# Changing a minibinder against a Brevundimonas DUF1311 protein

The target is a DUF1311 domain-containing protein from Brevundimonas, possibly just one domain of it.

Target sequence: MILSLVLALTAGPIAVQDRSDAYFSCQSQSKGAGLQACLDNALANEDRFLNAAYRAARQGLDRAETLQLRDRQRAWIRARDAACDSRAADQSDPALARAARTDCLLTWTAERNLWLENTYLTGSRK

Starting minibinder: MQKELDMLKYQYEKLLKDIIDFFKKGKKLTYEQKKEVYKELEELEKEILALAKANGSTEFDEYFI

Modelled complex:
Amino acid sequence: MILSLVLALTAGPIAVQDRSDAYFSCQSQSKGAGLQACLDNALANEDRFLNAAYRAARQGLDRAETLQLRDRQRAWIRARDAACDSRAADQSDPALARAARTDCLLTWTAERNLWLENTYLTGSRK
Amino acid sequence: MQKELDMLKYQYEKLLKDIIDFFKKGKKLTYEQKKEVYKELEELEKEILALAKANGSTEFDEYFI
């Protein structure tokens, strides 16, 4: 049995060690105390946007293409979660670890939303 | 109860089609527009799922990842 596994399914990470613009905006607006709540809300919005972009992308696809996109999205979710768990593990302070994880998830998810829109939804299909 | 589900399905599919048509014209939703429009889509999805569950239907299970 030959197992060949290619796991390069991501669109390429933004520099995951850097904080996003959203992170600094949240920090500024919340004066630090509400940073995590601000980041959680931003992530919730991007998760909602991702689900919608995925639903829209499926509408133009046949059955086989739909299953392929679903499998790609599931693999991407696993890659995102693994990368952002690793980012959290780089922080010794639990609060900073949680914020770093959320910021990482936000960044990955926003990039994936743009990829779905550009790949499936723009005026030229494909 | 089935009539209500059919109406919600129609509203959901219409909103989704309008979103797709907007993109097909080469337009993009702003962040603020996404917050409003995609929240409406999500709320319809939740209502559809709740009503489908009450009716014993699994028709919409595949709509989610």

All structures and binding changes here are computed predictions, not lab measurements.

## I20E, Y31H and L41A

Is this candidate predicted to be better, worse or tied with the starting design?

Result: Much worse, with no reliable placement on the target. In the starting design, which is our working design, the binder's I20 rests against target A56 and Q59. Its Y31 hydrogen-bonds to target N45 and leans on F49, while its L41 covers target A52. Adding charge and shrinking side chains may undo this largely nonpolar packing, but no single change can be blamed.

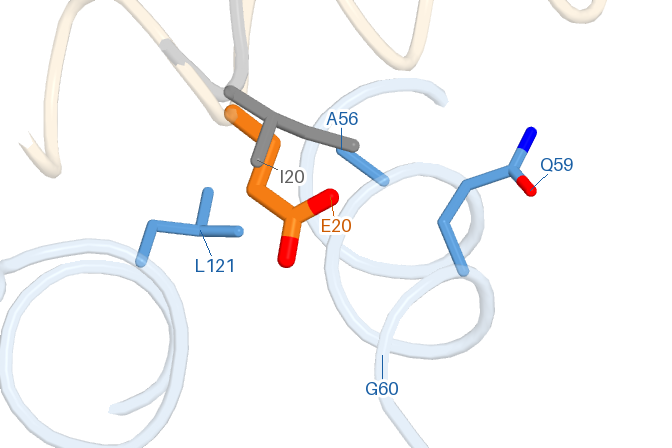
I20E near target A56 and Q59, with the old side chain gray, the new one orange and target residues blue. In every panel, a dashed line is a polar contact in that particular model; some don't hold up in repeat predictions, and the text doesn't count them.

## K34L, Y38W and E45M

Do these changes improve predicted binding, or are they a liability?

Result: They are a serious liability, leaving the pose uncertain. All three lie on the binder's second helix. K34 and E45 form salt bridges with target E117 and R55 respectively, which leucine and methionine cannot do. Y38 sits against target R48, F49 and A52, where tryptophan may be too bulky.

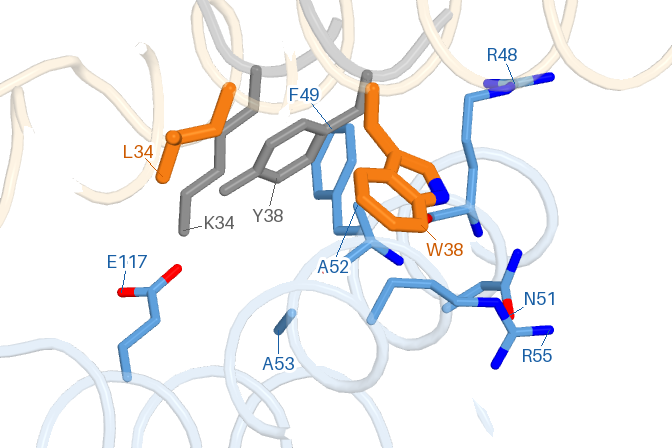
Y38W and K34L, overlaid on the earlier pose, near target R48, F49, A52 and E117.

## F23T, Y31E and Y38L

Would you expect these changes to push affinity up or down?

Result: Sharply down, in the prediction, and no convincing complex emerges. The binder loses three aromatic rings at once: F23, which lies against target E117 and L121, and the two tyrosines touching target F49. The smaller replacements probably cover that surface poorly.

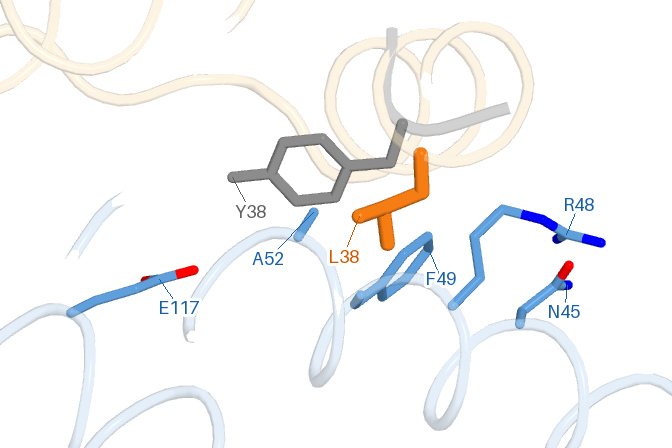
Y38L, overlaid on the earlier pose, near target R48, F49 and A52.

## Y12A, K34A and I65V

Does predicted binding rise after these changes?

Result: No, it falls, and the binder's position becomes doubtful. Its Y12 only grazes target R55, and its terminal I65 touches target Y54. Losing the salt bridge from binder K34 to target E117 is a plausible cause, though this candidate does not isolate it.

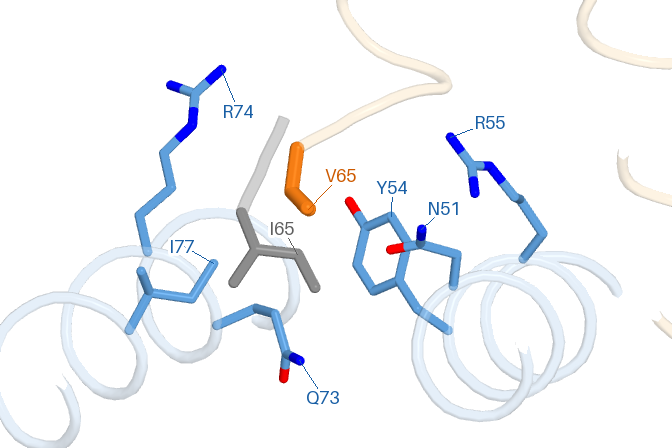
I65V near target Y54, R74 and I77.

## Y31E, E62K and I65N

Better, worse or a tie: what does the prediction say?

Result: Far worse, with no dependable pose. Binder E62 has a backbone hydrogen bond to target R58 and a salt bridge with target R63, so lysine puts a positive charge beside two arginines. The other changes replace the binder's ring against target F49 and its hydrocarbon against target Y54 with polar groups. Any of these could contribute.

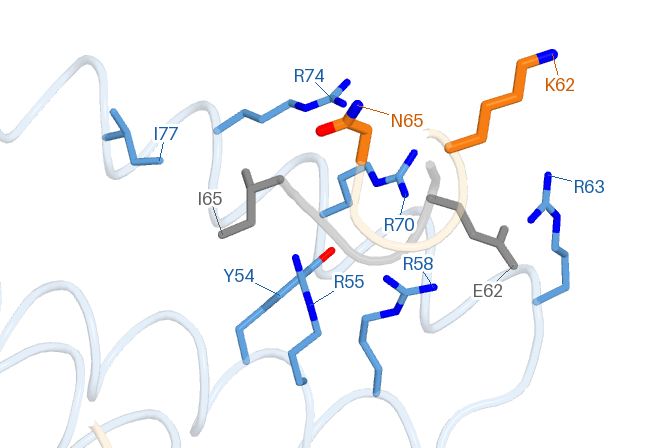
E62K and I65N, overlaid on the earlier pose, near target Y54, R58 and R63.

## L16I, Y31F and K34L

Should these changes help modelled binding or hurt it?

Result: They hurt badly, and the binder finds no clear seat. Its L16 nestles against target R55, A56 and Q59, and isoleucine branches differently. Y31F removes the hydroxyl available to target N45, and K34L removes the charge paired with target E117. Even conservative-looking changes can be costly together.

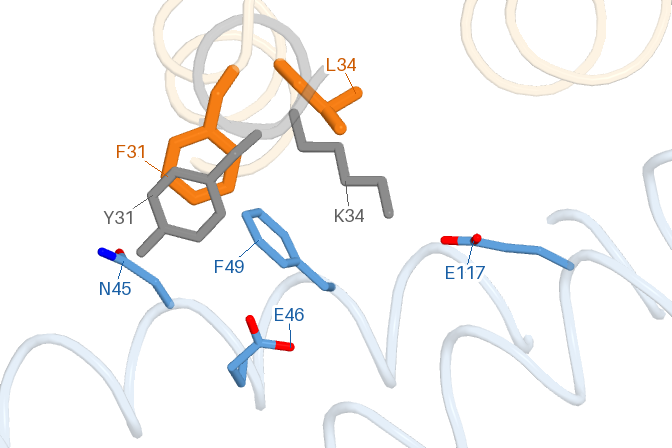
Y31F and K34L near target N45, F49 and E117.

## Y38K

Which way do you think Y38K moves predicted affinity?

Result: A long way down, with no trustworthy pose. This lone change isolates binder position 38. A flexible lysine probably cannot replace the ring lying across target R48, F49 and A52, and its charge may be unwelcome beside R48.

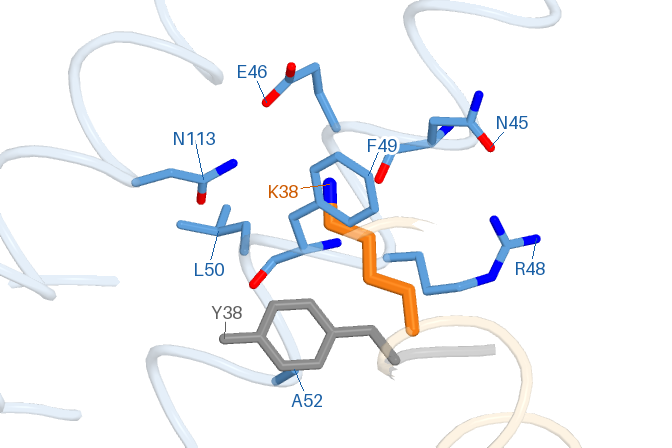
Y38K, overlaid on the earlier pose, near target R48, F49 and A52.

## Y63K

Is binding expected to rise after Y63K?

Result: No, it stays about flat, so the working design is unchanged. Binder Y63 hydrogen-bonds to target R55 through the backbone, whereas K63 only brushes target R55 and R58. Binder E62 also loses its salt bridge with target R63. Neither that bridge nor the ring at binder position 63 appears essential.

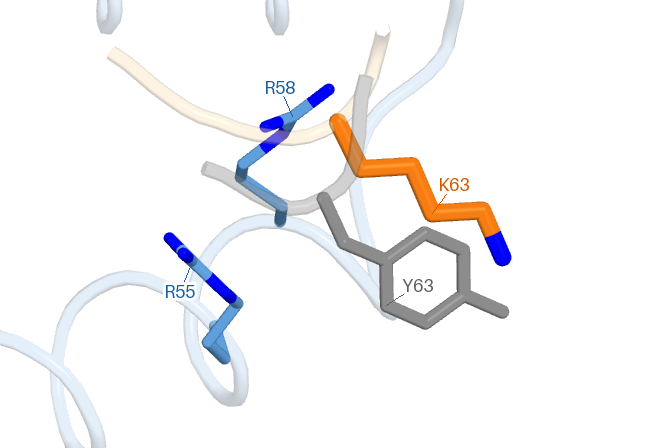
Y63K beside target R55 and R58.

## Y38F

Would you tag the Y38F prediction as better, worse or a tie?

Result: Worse by a wide margin, and the docking is unresolved. Phenylalanine keeps the ring that meets target R48, F49 and A52, dropping only the hydroxyl. That suggests the hydroxyl matters, but binder Y38 shows no hydrogen bond to the target, so the contacts do not explain it.

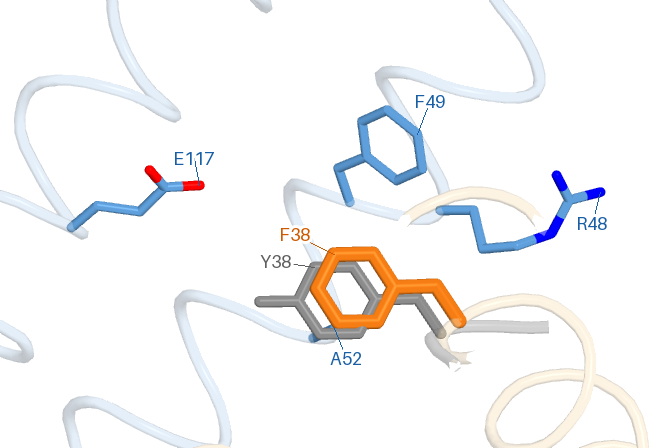
Y38F near target R48, F49 and A52.

## Y38L

Is Y38L alone a predicted improvement or a liability?

Result: A major liability, again without a credible pose. Leucine is hydrophobic, but shorter than tyrosine and not flat. Taken with lysine and phenylalanine, this suggests that the patch around target F49 favors the whole tyrosine, including its shape and polar tip.

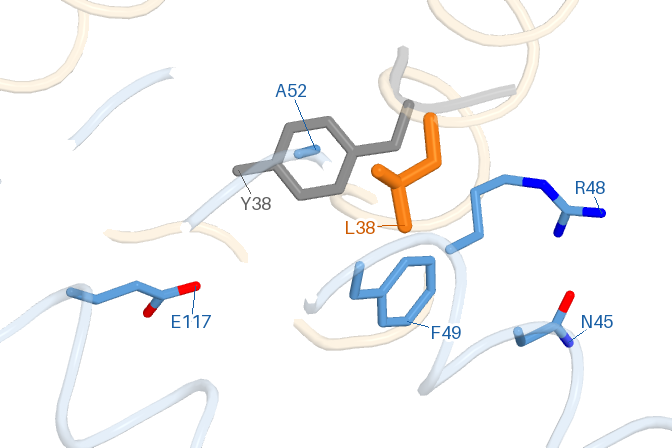
Y38L, overlaid on the earlier pose, beside target R48, F49 and A52.

## E45K

Does E45K push computed affinity up or down?

Result: Down. Binder position 45 trades its salt bridge with target R55 for a hydrogen bond to target N51. The binder's Y12 and Y63 gain interactions with target R55, and its I65 reaches target N51. However, its Y38 loses contact with target R48, its L41 leaves target A52, and its E42 loses a salt bridge with R48. Reversing the charge seems to loosen the second helix's grip.

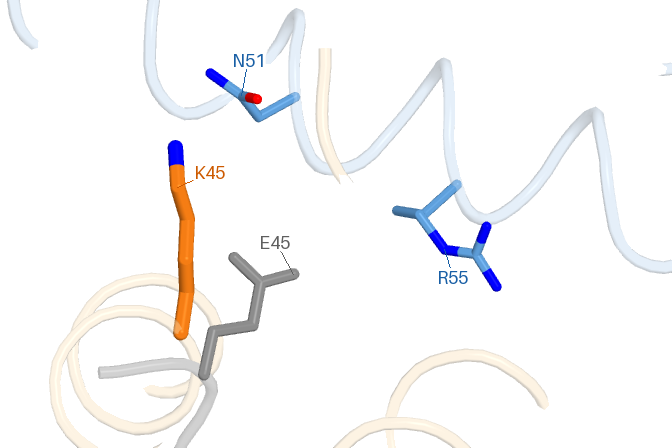
E45K near target N51 and R55.

## Y31L

Does modelled binding rise with Y31L?

Result: No, it drops steeply, and the binding mode is unclear. Leucine can supply neither the hydrogen bond to target N45 nor an aromatic face for target F49. Binder Y31 therefore matters in its own right, although we cannot separate its two roles.

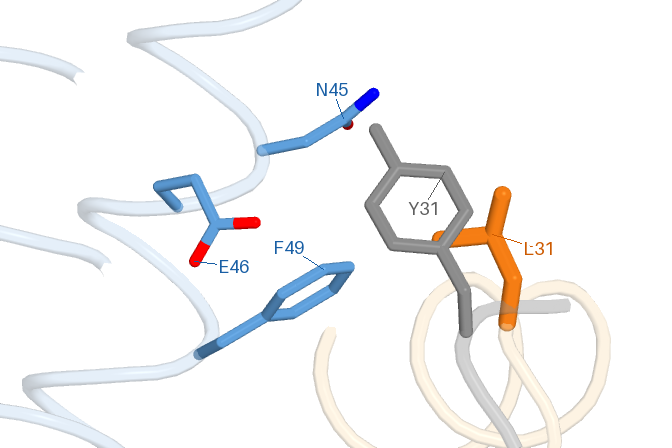
Y31L near target N45, E46 and F49.

## I20V

Is the I20V variant predicted to be better, worse or tied?

Result: Better, and it becomes the working design. On the binder's first helix, valine touches target A56 and Q59 just as isoleucine does, while binder E62 loses its backbone hydrogen bond to target R58. The smaller side chain may fit more comfortably, but the contacts give no clear reason for the gain.

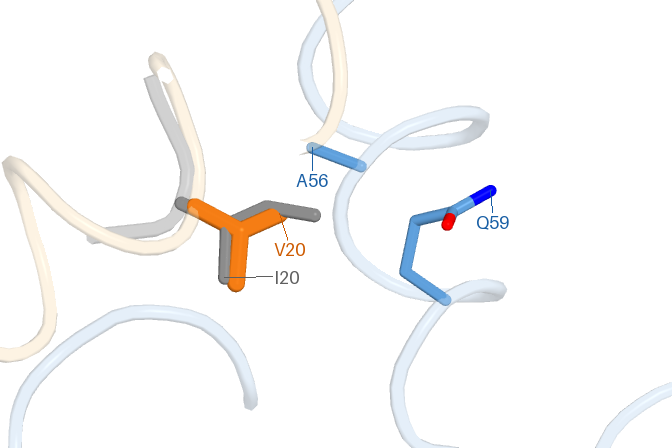
I20V against target A56 and Q59.

## Y12N, K35I and I65M

Added to I20V, are these changes an asset or a liability for predicted binding?

Result: An asset, and all three carry forward. Binder M65 extends beyond target Y54 to L50, N51 and Q73. Binder I35 keeps the lysine's contact with target F49 but not N45, and binder N12 has no consistent partner. The binder also makes backbone hydrogen bonds from E62 to target R58 and from F64 to target R74. A better-seated tail may help, but the credit belongs to the set.

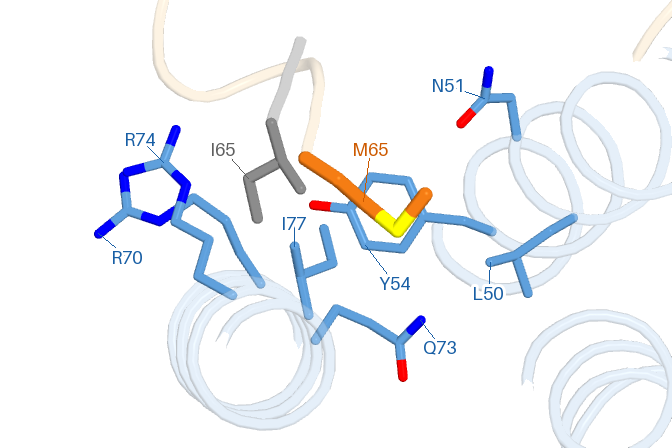
I65M among target L50, N51, Y54 and Q73.

## D61E, Y63K and M65I

Do you expect affinity to go up or down with these changes?

Result: Up, according to the prediction, making this the working design. Binder position 65 returns to isoleucine, now touching target L50, Y54, Q73, R74 and I77. That is broader than its starting footprint, so its fit seems to depend on the surrounding sequence.

Binder E61 lacks the aspartate's faint contact with target R74, and binder K63 keeps target R55 but releases R58. The binder's L16 also leaves target A56, and its F64 loses the bond to R74. Y63K was neutral alone in the starting design, and no one change can claim this gain.

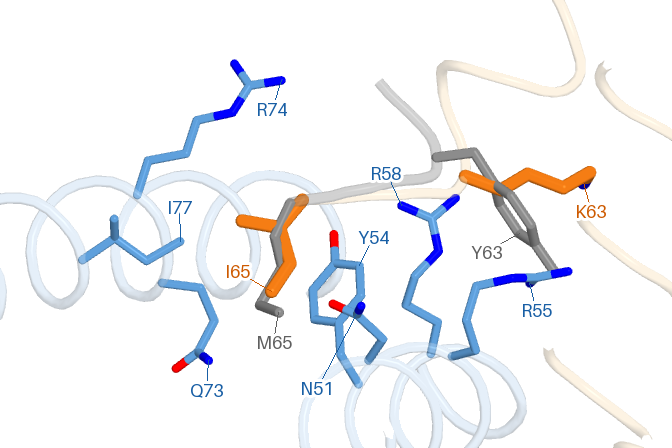
M65I and Y63K near target Y54, R55, R74 and I77.

## K34G, E42R and E62A

Does computed binding rise after these changes?

Result: No, it falls heavily, with no well-defined complex, and the working design stands. K34G removes the binder's contact with target F49 and its salt bridge to E117, and glycine can destabilize a helix. E42R turns attraction to target R48 into likely repulsion. E62A removes another acid, though alanine could still make the backbone bond to target R58.

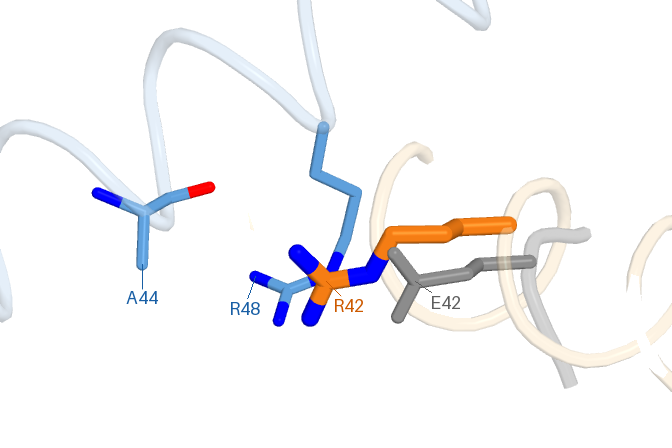
E42R, overlaid on the earlier pose, near target A44 and R48.

## What this target wants

The best design carries Y12N, I20V, K35I, D61E and Y63K. It is predicted to bind far better than the start, with a confidently modelled interface.

Final sequence: MQKELDMLKYQNEKLLKDIVDFFKKGKKLTYEQKIEVYKELEELEKEILALAKANGSTEFEEKFI

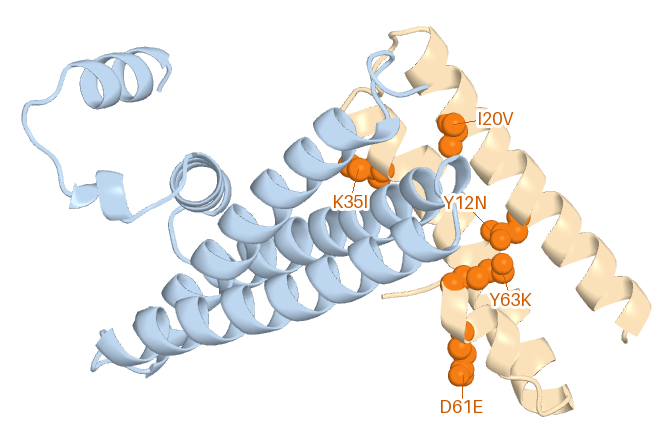
The final complex, with the target pale blue, the binder pale orange and side chains that differ from the start as orange spheres.

Above all, the predictions favor tyrosines at binder positions 31 and 38, both against target F49, with Y31 also hydrogen-bonding to target N45. Avoid leucine at either, and lysine or even phenylalanine at 38.

They also favor complementary charges: binder E45 with target R55, binder E42 with target R48, and binder K34 with target E117. Only E45 is tested alone, but every candidate that removes one of these charges fares worse.

Around this core, the favored design uses nonpolar side chains. Binder V20, preferred over isoleucine, meets target A56 and Q59. Binder L16, F23, I35 and L41 cover target R55, L121, F49 and A52 respectively, though none is tested alone. At the tail, isoleucine or methionine at binder position 65 suits the patch around target L50 and Y54.

Binder positions 12, 61 and 63 look more forgiving, with N12 hydrogen-bonding to target R55 in the final model. The predictions favor exploring there while keeping the two tyrosines and their neighboring salt bridges intact.